Client: My target is GDP-mannose pyrophosphatase from an unclassified Verrucomicrobiota bacterium.

Target sequence: MKRSDLVHEGEGWETVSSDPQFANAHVEVVTDQVRTPSHSRPREWTVVHRKAAVIIAPMTCEGKIVLIHQERVPIREAIWEMPSGQIDNVLEPDQEQVKAVALRELREEAGYELASDGELITLGDYFSSPGFTDERGYFFLARPVVPCPMFVREESESILDCRPFSIPKIRRMIAENEIRDANTLGMWARLSARDLLSR

Starting nanobody: QVQLAETGGGLVQPGGARTLSCAASESVSSMALIGWYRQAPGKPRELVAEIIGGGIKTYGDSLKGRFTISRDNAANTVNLQMNNLAPEDTALYYCNAFVFRGNTAYNYWGQGTQVTVSS

Here is the predicted structure of the unmutated complex.
């Protein structure tokens, strides 16, 4: 288990000690004693280390965005999300590796792929909950996407439905509290701020 | 345009082994993704194995560690070693690659090579 070994210390940050609490294939939990730029005495902080993820907004040539209806065990619900997947089998992926994972996850999660002249546009990253985890998501806009009829929705039992939605419909779903996934809301904010949701 | 050509298919006995090879018309080391998919009759196409970003290997969930993907830069091929083959491995095996040109991703498929495991 090695994610805690990969912590990058910026100027003024020092890990004094790191005590393992729990680890499995999905998470590593440590309790750190850390000096920060504003605190020379070590502060105690329990940190959950997680794999990075890709999040994809798949946009059709009609300007619709493909969402998946995914079961999420921790909340005991199925919710509407943009396709996403963890980056497996590498601890520190480079930019080309992250982009390649996004293309694969688009096929496997949504059953769509970039059209032959499609773009995969990087939209930066975000932290899902930096008060307790270092989990990072990488945002991508894929456009245009087309269905891949040879790939199947049955690839994951957790994905119940997958459909393109119009931008006005998604905006209404967000406003009416029908979209409650942080990755999807964060992506929406990034797309909106970049003026990538126009008509 | 990248061309992908699969070889190595054919009839094999249960428990047997076989190596598939995908030859590419451009350098396999420059491809964002290159790997193998398969499609059995009446079934969807599924990932078998792929190499991402020149080094990360990913395998399909159903393979149980029986298959190994490797890249041979000198031969400019991506190879799939299949061991302990069973009738459920009968399928048309396709090579697939993505190449980035700026922000555009170009998707290429080979014609496929048939592997048939006799019962």
């Amino acid at each position: 288990m090695k994610r805690s070994d990969l912590v990058h210390e910026g100027e003024g940050w020092e890990t004094v000690s790191s005590d393992p609490q729990f680890a499995n294939a999905h998470v590593e939990v440590v309790t750190d004693q850390v000096r920060t730029p504003s605190h020379s005495r070590p502060r105690e902080w329990t940190v959950v280390h997680r794999k990075a993820a890709v999040i994809i907004a798949p946009m059709t040539c009609e300007g619709k965005i493909v969402l998946i209806h995914q079961e999420r065990v921790p909340i005991r619900e199925a919710i509407w999300e943009m396709p996403s997947g963890q980056i497996d089998n590498v601890l520190e992926p480079d930019q080309e590796q992250v982009k390649a994972v996004a293309l694969r996850e688009l096929r496997e999660e949504a059953g769509y792929e970039l059209a032959s002249d499609g773009e995969l546009i990087t939209l930066g990253d975000y932290f899902s909950s930096p008060g307790f985890t270092d989990e990072r998501g990488y945002f991508f806009l894929a456009r245009p996407v087309v269905p891949c009829p040879m790939f199947v929705r049955e690839e994951s039992e957790s994905i119940l439905d997958c459909r393109p939605f119009s931008i006005p419909k998604i905006r209404r779903m967000i406003a009416e509290n029908e979209i409650r996934d942080a990755n999807t809301l964060g992506m929406w904010a990034r797309l909106s701020a970049r003026d990538l949701l126009s008509r | 345009q990248v061309q992908l050509a699969e070889t190595g298919g054919g009839l094999v006995q249960p428990g047997g082994a076989r190596t598939l090879s995908c030859a590419a018309s451009e350098s396999v080391s420059s491809m964002a993704l290159i790997g193998w998919y398969r499609q059995a009759p009446g079934k969807p196409r599924e990932l078998v194995a792929e190499i991402i970003g020149g080094g990360i290997k990913t395998y399909g969930d159903s393979l149980k560690g029986r298959f190994t993907i490797s890249r041979d830069n000198a031969a400019n091929t991506v190879n799939l070693q299949m061991n302990n083959l069973a009738p459920e491995d009968t399928a048309l095996y396709y090579c697939n690659a993505f190449v980035f040109r700026g922000n555009t991703a170009y998707n290429y498929w080979g014609q496929g090579t048939q592997v048939t495991v006799s019962s």

What is the site like?

Consultant: It centers on a target helix bearing Ala100, Leu103, Arg104 and Arg107, with neighboring strands and loops. Numbering is sequential along each chain, and residues are the binder's unless marked as the target's. Every structure and effect on binding here is computed, not measured.

Client: Does Asn107→Gln sacrifice binding strength?

Consultant: No, predicted strength is preserved. This CDR3 amide keeps its hydrogen bond to target Arg107 and loses one to target Glu113, while packing grows elsewhere. The starting design remains the incumbent, the design each variant builds on.

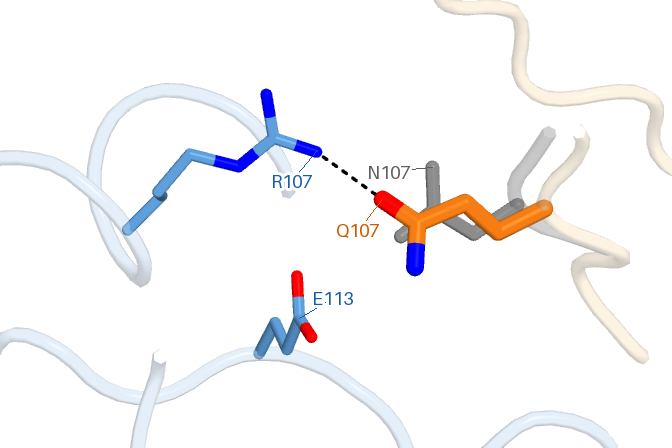
Asn107→Gln, with the old side chain gray, the new one orange, and target Arg107 and Glu113 blue. These views use one predicted model apiece and draw its polar contacts as dashes; some don't hold up in repeat predictions, and the text doesn't count them.

Client: Would Leu33→Glu, Asn96→Trp and Phe98→Tyr make the binder better?

Consultant: Probably not; it looks worse, with no reliable docking. The original residues meet target Ala100, Leu103 and Arg107. Added charge or bulk may disturb that patch, but no mutation is isolated.

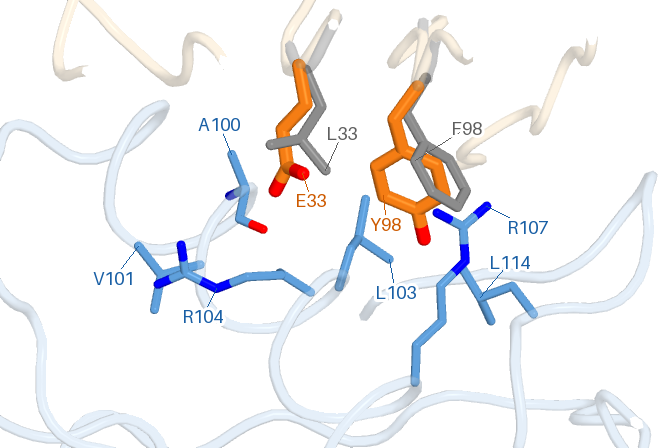
Phe98→Tyr and Leu33→Glu, overlaid on the incumbent's pose near target Ala100, Leu103 and Arg107.

Client: Would Glu50→His be a gain or a loss for binding?

Consultant: Neither one, as modelled. Histidine gives up the salt bridge to target Arg104 but still rests against it, so packing may suffice here. Glu50 stays.

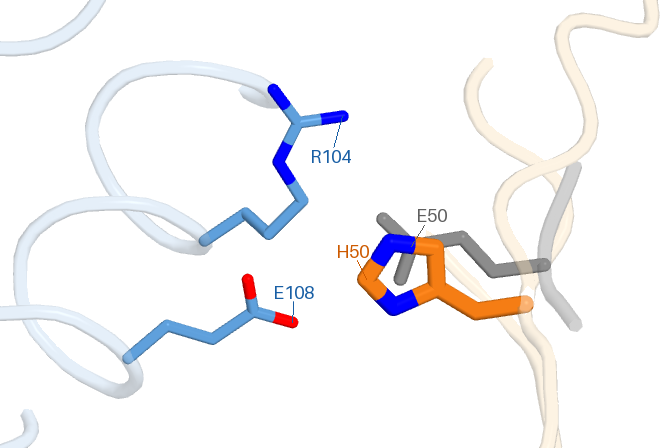
Glu50→His beside target Arg104 and Glu108.

Client: Would ordering Ile56→Leu, Ala105→Pro and Tyr106→Ala give me a better binder?

Consultant: No, a worse one is predicted, its placement uncertain. Ile56 normally touches target Asn89, Val90 and Gln97, and Ala105 bonds backbone to backbone with target Gly118. Proline could upset that pairing, though the other mutations may contribute.

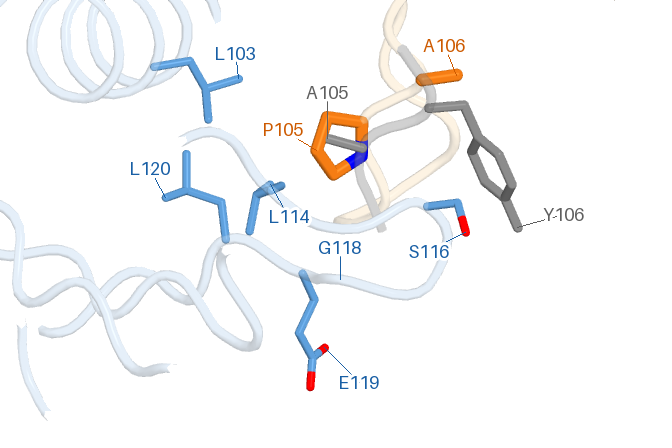
Ala105→Pro and Tyr106→Ala near target Leu103 and Gly118.

Client: After Gly102→Leu, does the binder bind more or less avidly?

Consultant: Less avidly, the prediction suggests, and no clear binding mode emerges. Glycine only grazes target Lys99, so loop shape may matter more than contact.

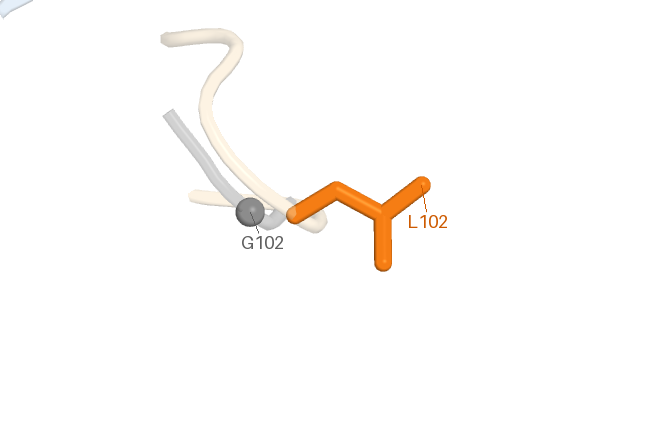
Gly102→Leu, with no target residue close enough to draw.

Client: Does Gly102→Ser sacrifice binding strength?

Consultant: Yes, predicted strength is sacrificed, again without a dependable pose. Even a small side chain hurts, suggesting that CDR3 needs glycine's backbone freedom.

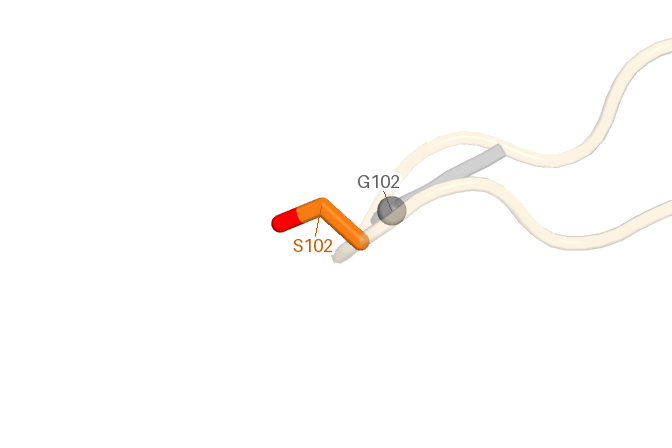
Gly102→Ser, with no target residue in drawing range.

Client: Would Ile52→Tyr, Phe100→Val and Asn103→Asp make the binder better?

Consultant: Probably not; it looks worse and finds no convincing fit. Ile52 sits against target Ala100, and Phe100 covers target Lys99, Leu103 and Leu120. Tyrosine might crowd the first spot, or valine underfill the second.

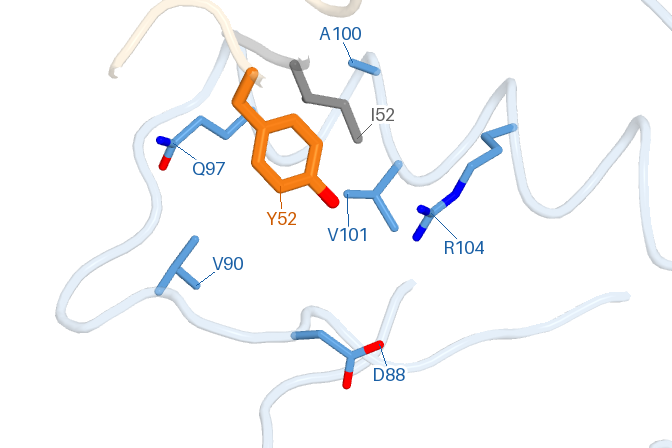
Ile52→Tyr near target Ala100, Val101 and Arg104.

Client: Would Ile52→Leu, Phe100→Tyr and Asn103→Leu be a gain or a loss?

Consultant: A predicted loss, with docking unresolved. The same nonpolar contacts are at stake, plus Asn103's backbone bond to target Leu120. The cause cannot be singled out.

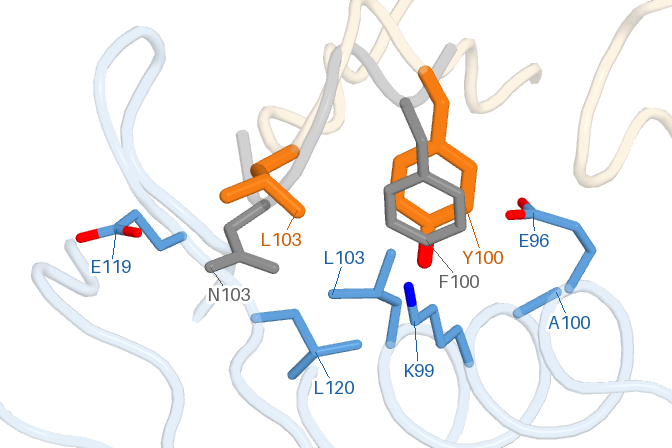
Phe100→Tyr and Asn103→Leu near target Lys99, Leu103 and Leu120.

Client: Would ordering Glu50→Arg give me a better binder than I have now?

Consultant: No, a worse binder is expected, with no settled pose. A positive charge replaces the salt-bridge partner of target Arg104. Since histidine is tolerated, repulsion or bulk is a likelier cause than the missing bridge.

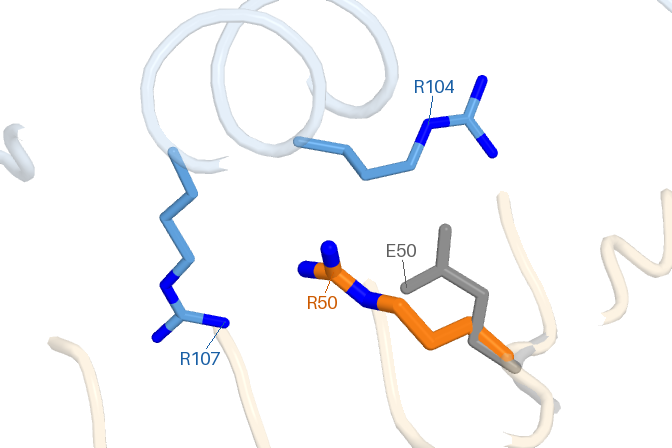
Glu50→Arg, overlaid on the incumbent's pose beside target Arg104 and Arg107.

Client: After Phe100→Gly, Tyr106→His and Asn107→Leu, does it bind more or less avidly?

Consultant: Less avidly, by prediction, and its position is unclear. Glycine removes the ring covering target Leu103, and leucine cannot reproduce Asn107's hydrogen bonds to target Arg107 and Glu113. Either could matter.

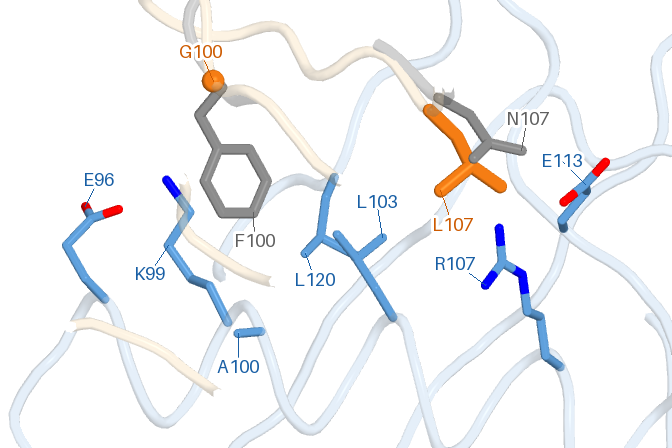
Phe100→Gly and Asn107→Leu, overlaid on the incumbent's pose near target Leu103, Arg107 and Glu113.

Client: Do Asn103→Thr, Ala105→Gly and Tyr106→Phe sacrifice binding strength?

Consultant: Yes, computed strength falls, with no trustworthy complex. Asn103 and Ala105 pair with the target backbone at Leu120 and Gly118. Threonine's branching or glycine's flexibility might unsettle that stretch.

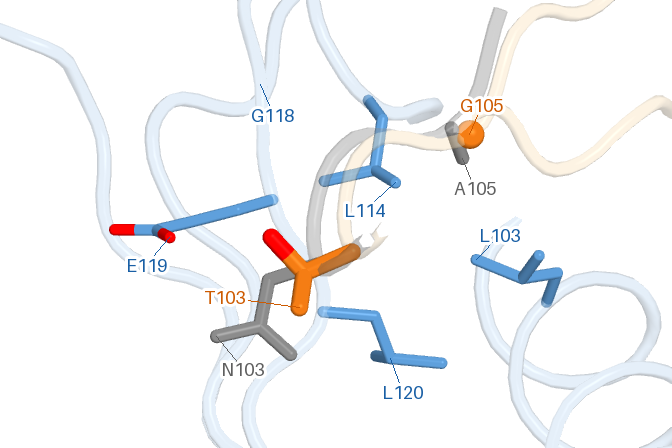
Ala105→Gly and Asn103→Thr beside target Gly118 and Leu120.

Client: Would Ala105→Leu make the binder better?

Consultant: Probably not; it looks worse and cannot be placed reliably. Alanine tucks against target Leu103 while its backbone holds target Gly118, perhaps leaving no room for leucine.

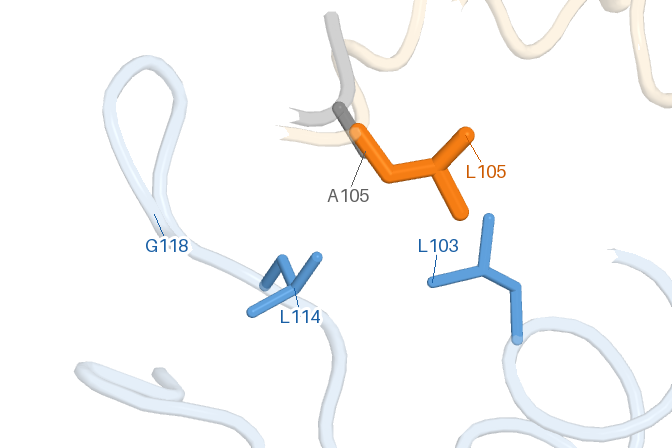
Ala105→Leu, overlaid on the incumbent's pose near target Leu103, Leu114 and Gly118.

Client: Would Gly53→Arg, Phe100→Tyr and Gly102→His be a gain or a loss?

Consultant: A modelled loss, with uncertain geometry. The glycines only brush target Gln97 and Lys99. Replacing Gly102 is a plausible cause, given its single mutations, but is not isolated here.

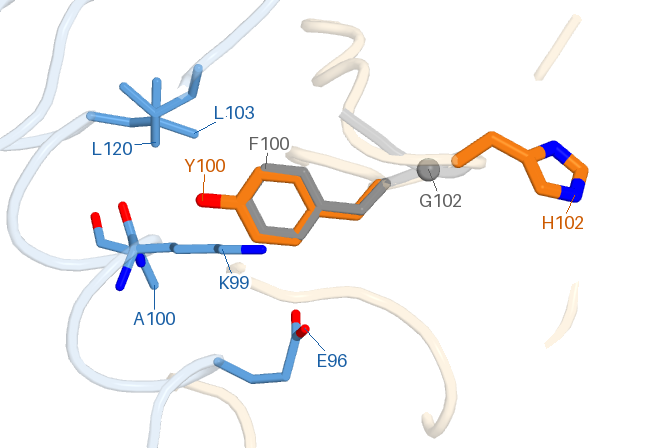
Phe100→Tyr and Gly102→His near target Lys99, Leu103 and Leu120.

Client: Would ordering Leu33→Ile, Tyr106→Ser and Asn107→Gln give me a better binder?

Consultant: Yes, a far better one is predicted, and it becomes the incumbent. In CDR1, residue 33 trades target Ala100 for target Leu103 and Arg104. Gln107 bonds only to target Glu113, and residue 106 still has no steady partner. Target Arg107 also loses its contacts with binder Asn96 and Phe98, but gains a salt bridge from binder Glu50. Isoleucine's branching may encourage this repacking, yet the credit belongs to the trio; Asn107→Gln alone makes little difference.

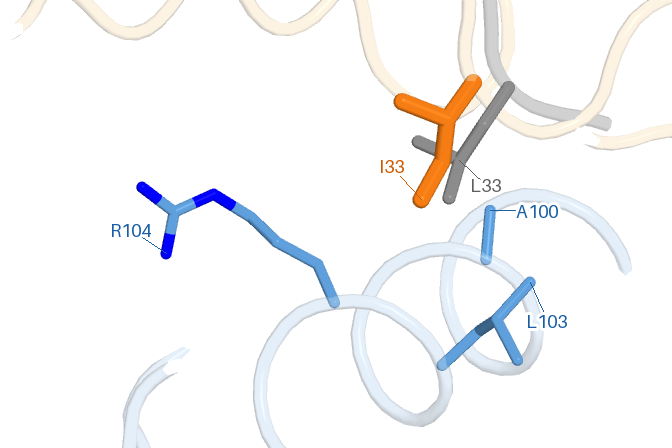
Leu33→Ile beside target Ala100, Leu103 and Arg104.

Client: After Gly53→Pro, does the binder bind more or less avidly?

Consultant: Far less avidly, the model indicates. Proline keeps the backbone bond to target Gln97 and adds packing around it, but the binder shifts. Ile33 loses target Leu103 and Arg104, and Glu50 loses target Arg107, which apparently outweighs the local gain.

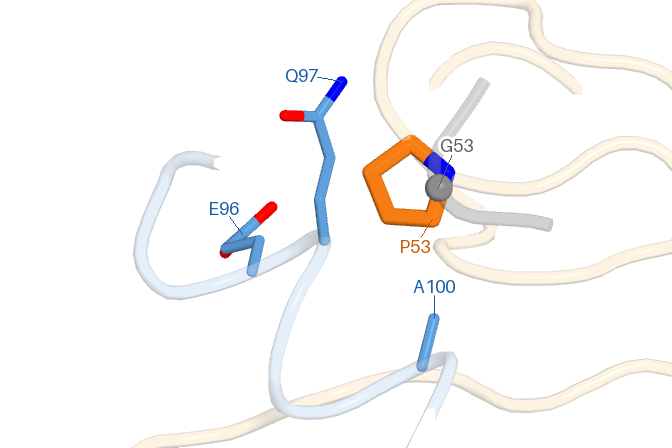
Gly53→Pro near target Glu96, Gln97 and Ala100.

Client: Does Gly55→Ser sacrifice binding strength?

Consultant: No, predicted strength improves, so Ser55 joins the incumbent. Glycine has no lasting contact, whereas serine hydrogen-bonds to target Gln97, probably securing CDR2 with little added bulk. Asn103 also gains a hydrogen bond to target Lys99.

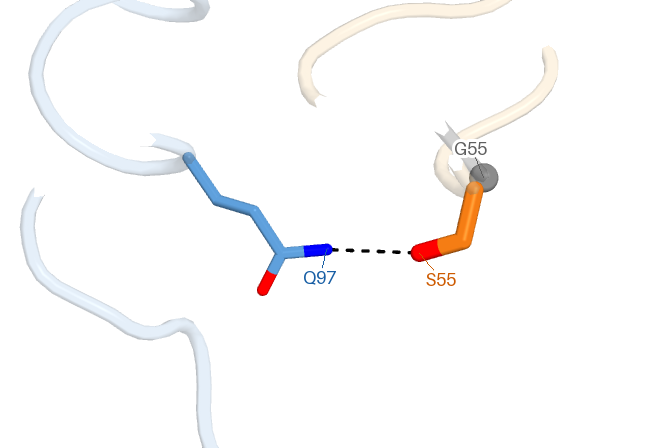
Gly55→Ser beside target Gln97.

Client: Would Phe98→Trp make the binder better?

Consultant: Probably, yes, and it is carried forward. The larger ring keeps target Leu103 and reaches target Glu113 and Leu114, plausibly filling spare room. Ala105 regains its backbone bond to target Gly118 but leaves target Leu103, and Lys57 loses a bond to target Asn89.

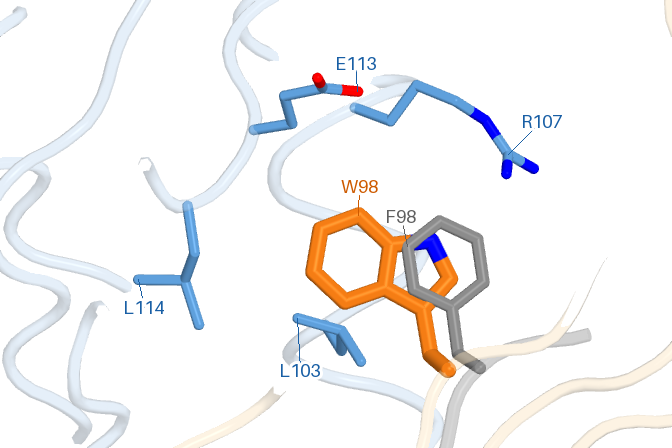
Phe98→Trp near target Leu103, Glu113 and Leu114.

Client: Would Ala32→Val be a gain or a loss?

Consultant: A large predicted loss. Alanine merely skims target Ala100 and Leu103. Valine presses on that target alanine, while Phe100 loses contact with it and Gly102 loses its backbone bond to target Lys99. The extra bulk may displace CDR3.

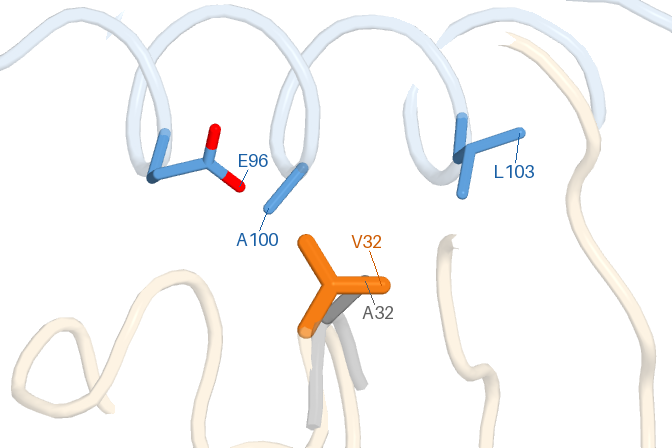
Ala32→Val near target Glu96, Ala100 and Leu103.

Client: Which design is best overall?

Consultant: The one carrying Leu33→Ile, Gly55→Ser, Phe98→Trp, Tyr106→Ser and Asn107→Gln. It is predicted to bind far better than the start, with a confidently modelled interface.

Final sequence: QVQLAETGGGLVQPGGARTLSCAASESVSSMAIIGWYRQAPGKPRELVAEIIGGSIKTYGDSLKGRFTISRDNAANTVNLQMNNLAPEDTALYYCNAWVFRGNTASQYWGQGTQVTVSS

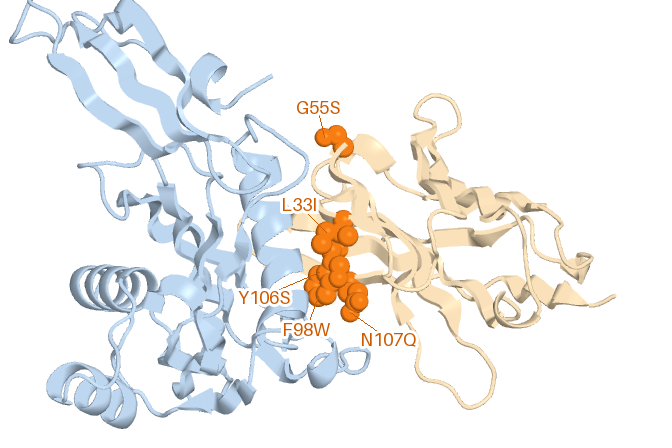
The final complex, with the target pale blue, the binder pale orange and the mutated side chains as orange spheres.

Client: What does this target want from a binder?

Consultant: The predictions favor fitted nonpolar side chains over the target helix: branched Ile33 and Ile52, and aromatic Trp98 and Phe100. Around them, acidic Glu50 pairs with target Arg104 and Arg107, small polar Ser55 meets target Gln97, and the backbones of Asn103 and Ala105 pair with target Leu120 and Gly118.

They also favor keeping Ala32, Gly102 and Ala105 small, and avoiding arginine at binder position 50 or proline at 53. An added contact seems worthwhile only when the main packing against the helix survives it.